The target was the self-protective colicin-like immunity protein from Bacteroidota.

Target sequence: MNKTIEQLKGLLAEFFKYYKYKDAVNKIKDLKTSGKLSDEVWDKIKNLINDRDLPKGQALNLVAFDANLPLDEDTEDEAYKWLDLFISNIESNEIIEY

Starting antibody Fv, numbered sequentially along each chain: VH: QVQLQESGPGLVKPSQTLSLSCTVSGGPFNSNFILWSWIRQYPGKGLEWIGYINSDGSTEYNPSLKSRITISQHTSENQFSLKLNSVTVADTAVYYCARQESLFNIPDAFHIWGQGTMVTVSS VL: QSVLTQPPSASGSPGQSVTISCTGTSSNVGLFNFVSWYQHHPGKAPKLIISEVSIRPSGVPDRFSGSKSGNTASLTVSGLQAEDEAEYYCSSFASITNMVFGGGTKLTVL

Structure prediction before any mutation:
Amino acid sequence: MNKTIEQLKGLLAEFFKYYKYKDAVNKIKDLKTSGKLSDEVWDKIKNLINDRDLPKGQALNLVAFDANLPLDEDTEDEAYKWLDLFISNIESNEIIEY
Amino acid sequence: QVQLQESGPGLVKPSQTLSLSCTVSGGPFNSNFILWSWIRQYPGKGLEWIGYINSDGSTEYNPSLKSRITISQHTSENQFSLKLNSVTVADTAVYYCARQESLFNIPDAFHIWGQGTMVTVSS
Amino acid sequence: QSVLTQPPSASGSPGQSVTISCTGTSSNVGLFNFVSWYQHHPGKAPKLIISEVSIRPSGVPDRFSGSKSGNTASLTVSGLQAEDEAEYYCSSFASITNMVFGGGTKLTVL
């Protein structure tokens, strides 16, 4: 759990600190497609988000501070909607910005 | 086959600027899939990454050296260069140039290395 | 102080197997399948022997293999030969814009 959260934090902070949303998502897709992102870790990240298993307040912290993105509302529900879209964008052929 | 050859002075005095060139032959120089990199090894110690330059001219430098480094490319001569300012004895090392792969704009391994050139910083 | 930790030395007899470790963090070695290994004989250029954790470039004998578990990557040299005596370095990200090498492992063939 805590290891997977640290990996999710690192992934978001590394890409969204330096790149705009679409570019960051495309770079993460490229890592995944090229096999440079661990499939096992990616599956754990997906499960963590899908199951809403983040500690209280952590989803909001991840999006607001590590991904450095303002939300329309500062709620855990809005943070999880963002994370759901992020997962979907990484795995789909299209990118839908939040 | 792609070959890399370092060139430059073997001896540099303290406080001066170390200048090295790397000549690339036998393959493409300007490619979106290639980073041109510098690595060094201090005597009796391990390898240290210095930095790289992309074909678009963008650079990334080792944070510990960043204030003293300039890496440049000279595409018409199939060369790239390293300048390291204000050298001290701690900069005495074998300097390698290398071809690093860039896949999907993500740095990868150092696939091709030059033979290295010894640079001594001494009065 | 390297982000990637290697043992300073390793040894084995001819024909045996030796494993060299490279320990990073959950945010680099654990997260990414980006670990490369280099063989360095004194007086020669370093040579890439493993990329992307486990990929052997063309011309590298299959007695060299790479793997990782958790935050630790491993290089295994099987069927050890005298020519395998060298320094071995792992490399990965410290961050996506900052490459690092491990401290190196001197492999001795007894």
């Amino acid at each position: 759990m805590n290891k997977t959260i640290e990996q999710l934090k690192g992934l978001l902070a590394e890409f969204f600190k330096y790149y705009k949303y679409k570019d960051a998502v495309n770079k993460i897709k490229d890592l995944k497609t090229s096999g440079k992102l661990s499939d096992e870790v990616w599956d754990k990240i997906k499960n963590l988000i899908n199951d809403r298993d983040l500690p209280k307040g952590q989803a909001l912290n991840l999006v607001a501070f590590d991904a450095n993105l303002p939300l329309d509302e500062d709620t855990e529900d809005e943070a999880y909607k963002w994370l759901d879209l992020f997962i979907s964008n990484i795995e789909s052929n299209e990118i839908i910005e939040y | 086959q792609v070959q890399l050859q370092e060139s430059g002075p073997g001896l540099v005095k303290p406080s001066q600027t170390l200048s090295l060139s790397c000549t690339v032959s036998g393959g493409p120089f300007n490619s979106n899939f290639i980073l041109w990199s510098w690595i060094r090894q201090y005597p009796g110690k391990g390898l240290e990454w210095i930095g790289y330059i992309n074909s678009d001219g963008s650079t990334e430098y080792n944070p510990s050296l960043k204030s003293r480094i300039t890496i440049s490319q000279h595409t018409s001569e199939n060369q790239f260069s390293l300048k390291l300012n204000s050298v001290t004895v701690a900069d005495t090392a074998v300097y390698y140039c290398a071809r690093q792969e860039s896949l999907f704009n993500i740095p990868d391994a150092f696939h091709i290395w030059g033979q290295g050139t010894m640079v001594t910083v001494s009065s | 102080q390297s982000v990637l930790t290697q043992p300073p030395s390793a040894s084995g007899s001819p024909g045996q197997s030796v494993t060299i470790s490279c320990t990073g963090t959950s945010s680099n070695v654990g997260l990414f399948n980006f670990v490369s290994w280099y063989q360095h004989h004194p007086g020669k250029a370093p040579k890439l022997i493993i990329s992307e954790v486990s990929i052997r470039p063309s011309g590298v004998p299959d007695r060299f293999s790479g793997s990782k578990s958790g935050n630790t990557a491993s290089l295994t040299v099987s069927g050890l030969q005298a020519e395998d005596e060298a320094e071995y370095y792992c490399s990965s990200f410290a961050s996506i814009t900052n490459m690092v090498f491990g401290g190196g492992t001197k492999l001795t063939v007894l």

All structures and binding effects were evaluated in silico by a model, and none was measured.

The first candidate combined light S26E, F32Y and N33R in CDR-L1. In the starting design, which served as the initial reference, light S26 touched target K3 and Q7, and light F32 lay against target L31 and L37. Light N33 hydrogen-bonded to the backbone of target G35 and K36. The candidate underperformed in silico and was dropped. It could not be placed reliably on the target. A hydroxyl beside two leucines, or a long arginine where a short amide had fitted, may have been unfavorable, but the mutations were not separated.

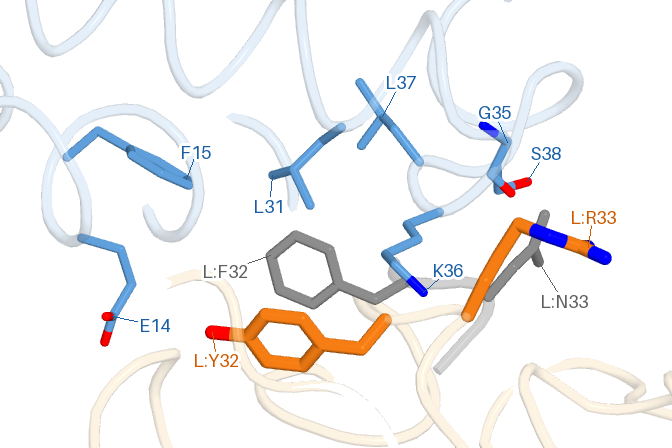
Light F32Y and N33R overlaid on the reference pose near target E14, F15, L31 and G35 to S38, with old side chains gray, new ones orange and target residues blue. Each close-up shows one of several predicted models, with close polar atoms joined by dashes; a bond that most other predictions lack is treated as absent in the text.

Light F32R alone replaced the ring that rested on target L31 and L37. This mutation was predicted to be deleterious, and the reference stayed. No dependable pose emerged, but the likely difficulty was a charged group, which is costly to strip of water, facing two hydrophobic side chains.

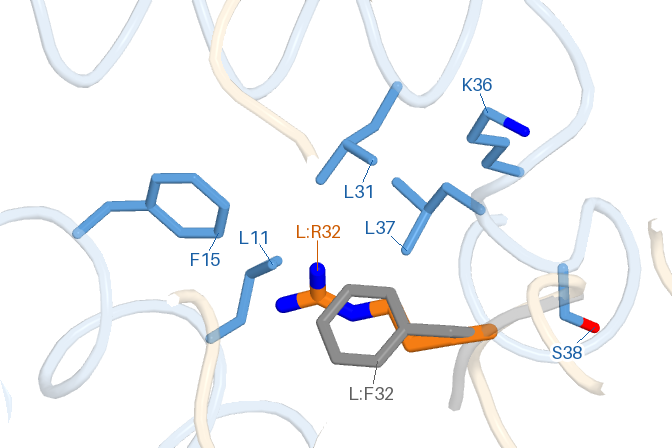
Light F32R overlaid on the reference pose, with target L11, F15, L31 and L37.

Next, light L31Q changed a leucine that packed against target L11 and L37 and shared a backbone hydrogen bond with target S38. The candidate ranked worse and was set aside. Its binding geometry was uncertain. Glutamine could in principle make the same backbone bond, so the cost probably came from putting a polar amide on a nonpolar patch.

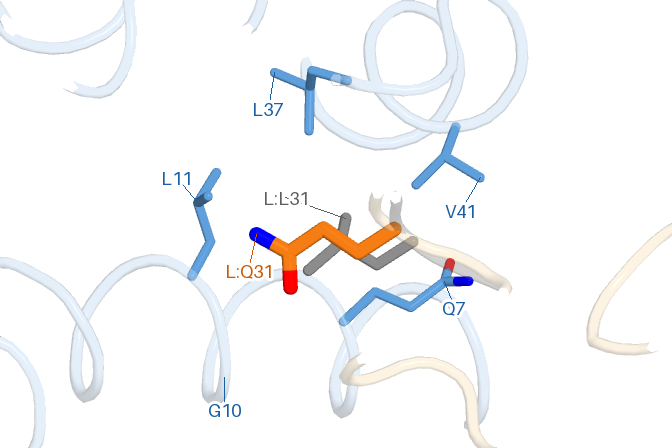
Light L31Q superimposed on the reference pose among target Q7, G10, L11, L37 and V41.

Light N33R was then paired with light S95A in CDR-L3. The asparagine had bonded to the target loop at G35 and K36, whereas the serine only grazed target E14. The pair was inferior by the score, leaving the starting design in place. The model settled on no trustworthy pose. Both candidates carrying light R33 had fared poorly, which suggested that the short amide suited the target's backbone, although N33R was never tested alone.

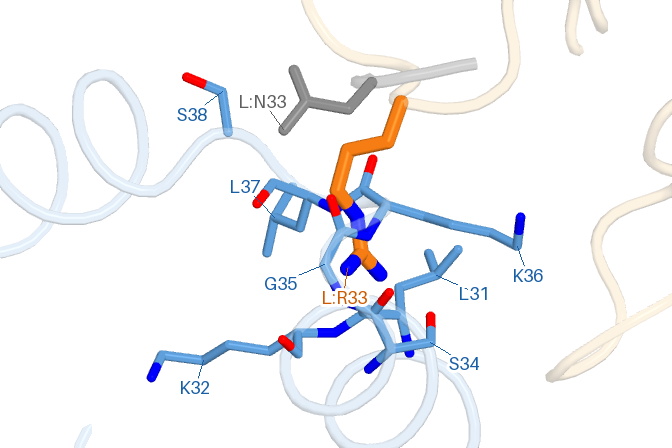
Light N33R laid onto the reference pose beside target L31, K32 and S34 to S38.

In CDR-H3, heavy L103F altered a leucine that leaned on target K36. It outperformed the starting design in silico and became the reference. The phenylalanine kept the K36 contact and also reached target D30, L31 and S34. The broader ring probably covered more of the surface where the target's helix gave way to a loop, including the hydrocarbon stem of the lysine.

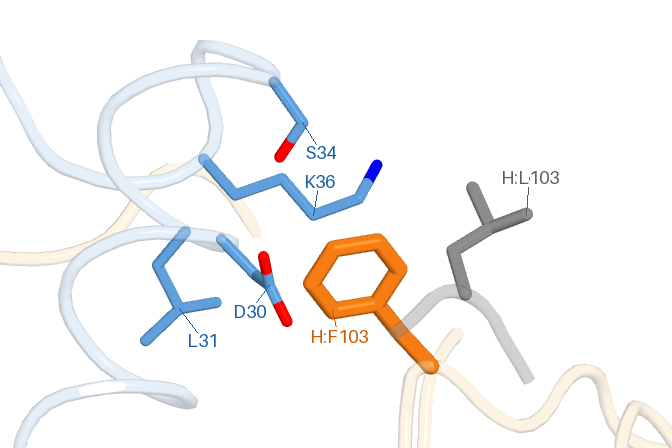
Heavy L103F with target D30, L31, S34 and K36.

The following candidate joined the reversion heavy F103L to light V29I. The phenylalanine had spanned target D30, L31, S34 and K36, while the valine had no consistent target contact. The result ranked far worse, so heavy F103 was retained. No new contacts could be assigned with confidence. Losing the ring probably contributed, but the starting design had held a pose with the same leucine, so an indirect effect of light V29I in this background was also possible.

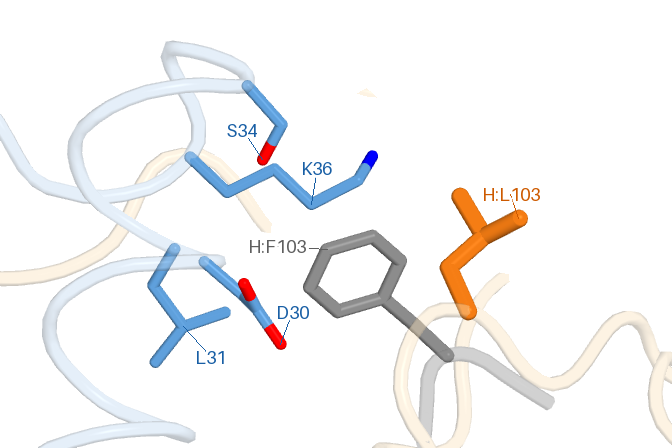
Heavy F103L beside target D30, L31, S34 and K36.

Light E52I, in CDR-L2, put isoleucine in place of a glutamate that formed a salt bridge with target K36. It was predicted to be strongly deleterious and was not kept. The complex could no longer be modelled with confidence. Since this was the only mutation, the acid appeared important, most likely because it balanced the charge of a lysine that the antibody partly covered.

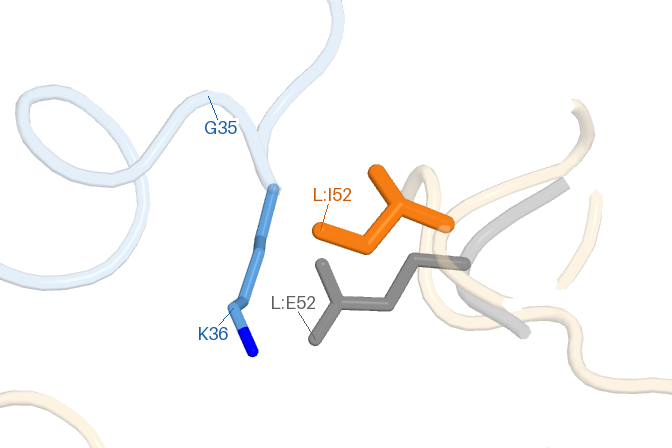
Light E52I with target G35 and K36.

Heavy F104S and light T97I were evaluated together. In the reference, heavy F104 made a backbone hydrogen bond to target K27, and light T97 had no lasting contact. Superior by the score, this candidate took over as the reference. Heavy S104 preserved the backbone bond and added a hydrogen bond to target D30, while light I97 packed against target Y18. Both changes made chemical sense, a hydroxyl meeting a carboxylate and a hydrophobic branch meeting a ring, and either could have supplied the gain.

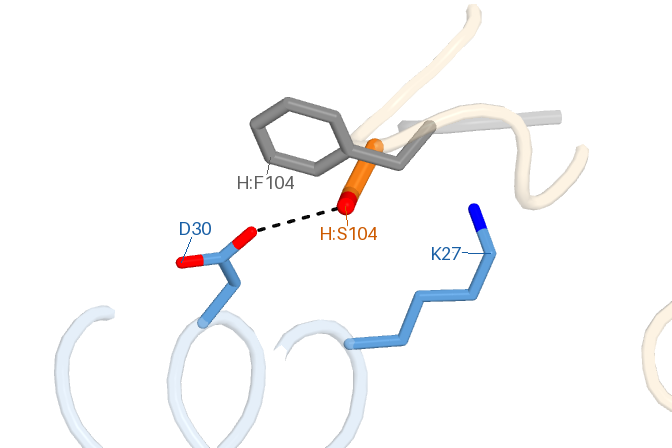
Heavy F104S next to target K27 and D30.

Another candidate carried heavy F103L, heavy S104K and light I97T. Heavy F103 had covered target D30, L31, S34 and K36, heavy S104 had bonded to target K27 and D30, and light I97 had touched target Y18. The combination underperformed in silico and was discarded. The leucine reached only target D30 and K36. The lysine formed a salt bridge with target D30, the threonine touched and hydrogen-bonded to target Y18, and heavy D108 gained a salt bridge to target K36. These polar additions apparently did not make up for reduced hydrophobic packing.

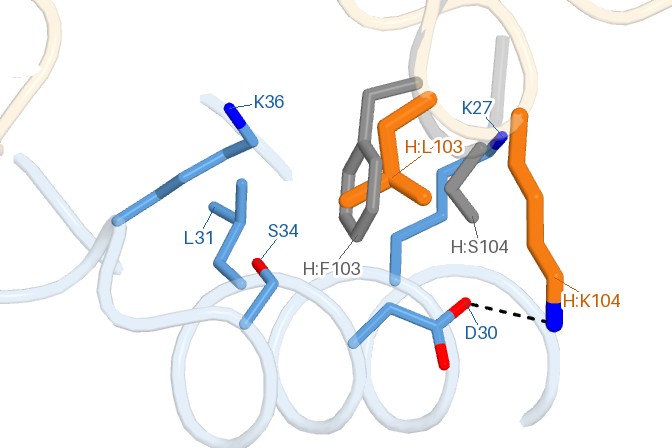
Heavy F103L and S104K with target K27, D30, L31, S34 and K36.

Heavy F33K, in CDR-H1, was combined with light S26P and F32L. Heavy F33 had no stable target contact. Light S26 touched target K3 and Q7, with a backbone bond to the latter, and light F32 now sat among target L11, F15, L31 and L37. The candidate ranked better, and all three mutations were carried forward. Heavy K33 made no steady contact either, light P26 met target K3 and E6, and light L32 kept target L31 and L37. Heavy D108 gained the salt bridge to target K36 and light G30 a backbone bond to target Q7, while light L31 lost target L37, S38 and V41. CDR-L1 seemed to have resettled, but no single mutation could be credited.

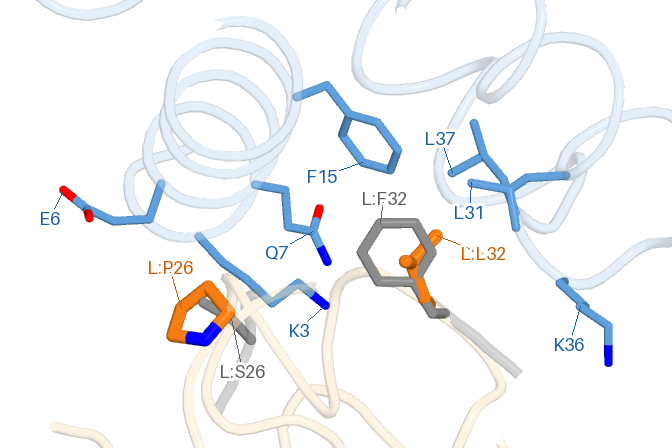
Light F32L and S26P with target K3, E6, Q7, F15, L31, K36 and L37.

Heavy S104G and I106L both fell in CDR-H3, where the serine bonded to target K27 and D30 and the isoleucine lay on target F15 and L31. Together they were predicted to be neutral, and the reference was unchanged. Glycine kept the backbone bond to target K27 but lost the bond to D30, while leucine added target Y19 to the existing contacts. A small loss may have offset a small gain, or neither mattered much.

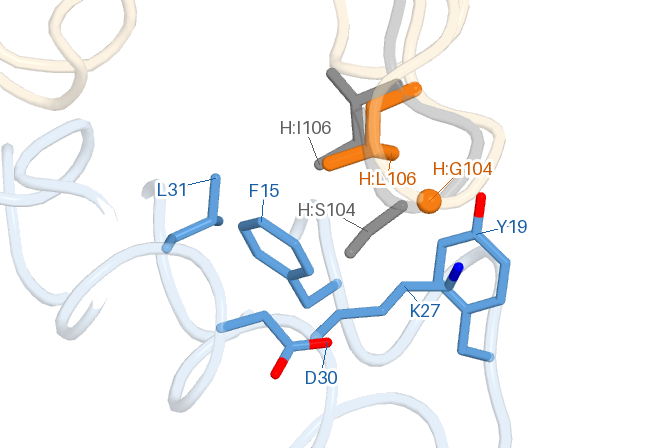
Heavy I106L and S104G near target F15, Y19, K27, D30 and L31.

Light P26V exchanged the proline that rested against target K3 and E6. The mutation was predicted to be beneficial and entered the reference. Valine packed against target E6 and Q7, light S27 picked up target E14, and light G30 lost its backbone bond to target Q7. A small branched residue free of proline's backbone constraint may have let the loop lie more comfortably along this helix.

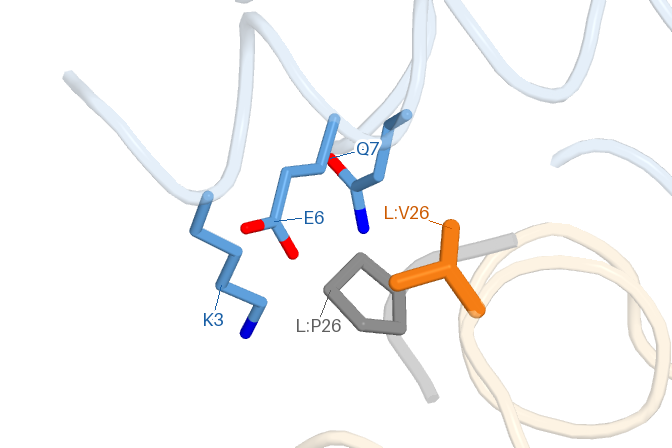
Light P26V alongside target K3, E6 and Q7.

In CDR-L3, light N98T changed a residue with no persistent target contact. The candidate ranked about level with the reference and was not adopted. Threonine did not engage the target either, consistent with a position outside the binding surface.

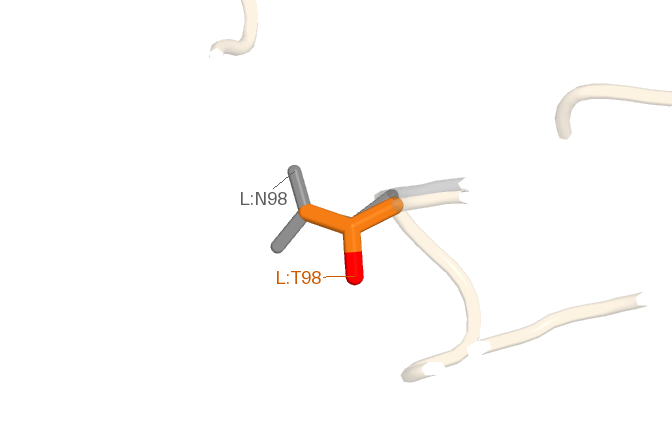
Light N98T, with no target residue near enough to be drawn.

Heavy N105G, light V29I and light F93L came as a set. Heavy N105 only brushed target Y19 and K27, and neither light residue contacted the target consistently. This set outperformed the reference in silico and replaced it. The new residues were no more engaged than the old. Elsewhere, light G30 regained its backbone bond to target Q7, light S27 left target E14, and light S95 lost a hydrogen bond to target Y18. The contacts did not explain the gain, which may have reflected loop shape.

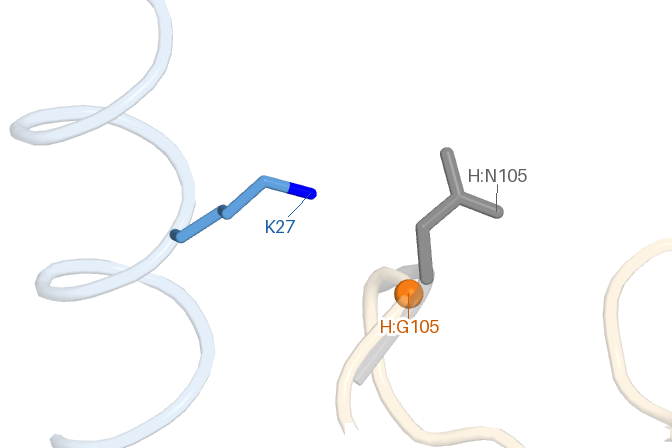
Heavy N105G near target K27.

Heavy S104N was tested with light V26S and L32G. Heavy S104 had bonded to target K27 and D30, light V26 had touched target E6 and Q7, and light L32 had nestled against target F15, L31 and L37. By the score the candidate was far inferior, and the reference stood. It yielded no credible pose. Removing the light 32 side chain plausibly left the hydrophobic patch uncovered, though the other mutations may have shared the blame.

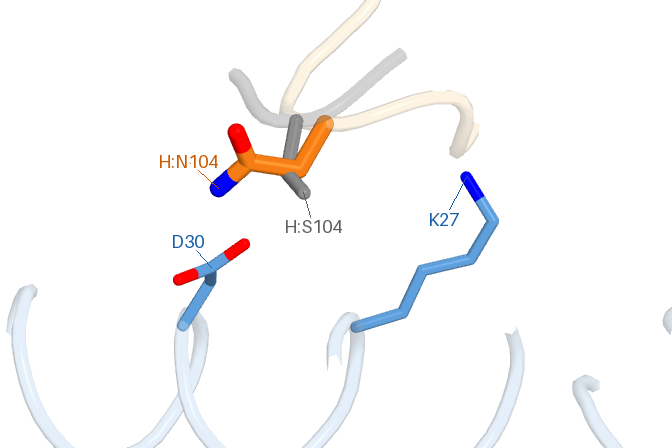
Heavy S104N with target K27 and D30.

Heavy G105A added a methyl group to a residue in marginal contact with target Y19 and K27. The predicted effect was neutral, so glycine remained. Alanine skimmed the same two residues, and heavy S104 lost its packing against target D30. There appeared to be room for a small side chain but little for it to grip.

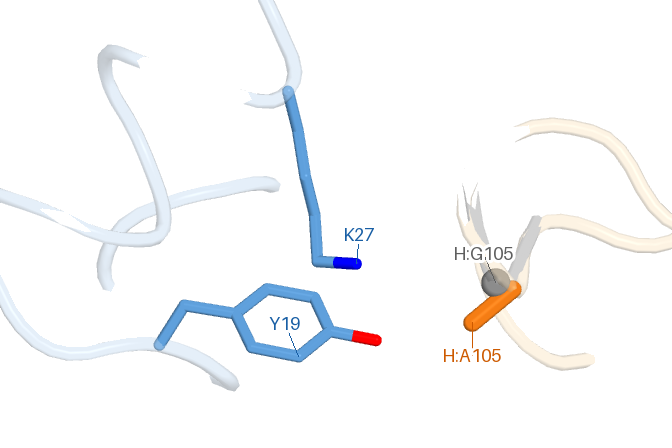
Heavy G105A beside target Y19 and K27.

Heavy F103L and S104G were combined with light I97S. In the reference, heavy F103 lay across target D30, L31, S34 and K36, heavy S104 bonded to target K27 and D30, and light I97 met target Y18. The candidate underperformed by a wide margin in silico and was rejected. Leucine held only target S34 and K36, glycine kept just the backbone bond to target K27, and serine made no regular contact. Light L32 also lost target F15, and light I96 its packing on target E14. Shrinking three side chains at once probably thinned the interface on both chains.

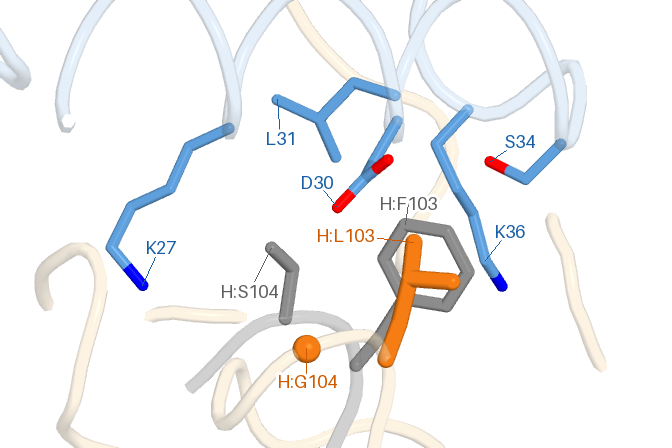
Heavy F103L and S104G with target K27, D30, L31, S34 and K36.

The best design overall was the reference established by heavy N105G, light V29I and light F93L. It also carried heavy F33K, L103F and F104S and light S26V, F32L and T97I. It ranked far better than the start, and its interface was predicted with confidence.

Final sequence: VH: QVQLQESGPGLVKPSQTLSLSCTVSGGPFNSNKILWSWIRQYPGKGLEWIGYINSDGSTEYNPSLKSRITISQHTSENQFSLKLNSVTVADTAVYYCARQESFSGIPDAFHIWGQGTMVTVSS VL: QSVLTQPPSASGSPGQSVTISCTGTVSNIGLLNFVSWYQHHPGKAPKLIISEVSIRPSGVPDRFSGSKSGNTASLTVSGLQAEDEAEYYCSSLASIINMVFGGGTKLTVL

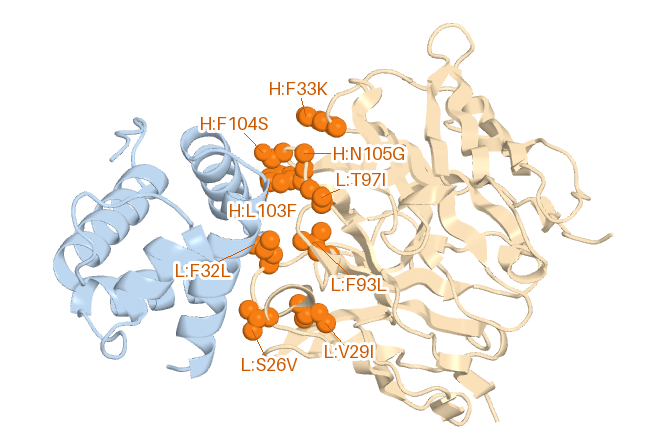
The whole final complex, with the target pale blue, the antibody pale orange and side chains that differ from the start as orange spheres.

The predictions favored a binder that covered the target's hydrophobic surface and enclosed its K36. Nonpolar side chains at light L31, light L32, light I96 and heavy I106 together covered target L11, F15, L31 and L37, and light I97 extended the packing at target Y18. Around target K36, the preferred arrangement had an aromatic ring at heavy 103 and an acid at light 52, each supported by a single mutation. Heavy D108 supplied a second salt bridge, light F34 added packing, and light N33 bonded to the loop's backbone. At the edges, valine was preferred to proline at light 26, against target E6 and Q7. Serine at heavy 104 suited target D30, although its own contribution was never isolated.

The predictions argued against polar or charged replacements at light 31 and 32, removal of the light 52 acid, and leucine at heavy 103. Arginine at light 33 and glycine at light 32 were also suspect, though seen only in combinations. Extra hydrogen bonds and salt bridges did not ensure a better rank when packing was given up along the way.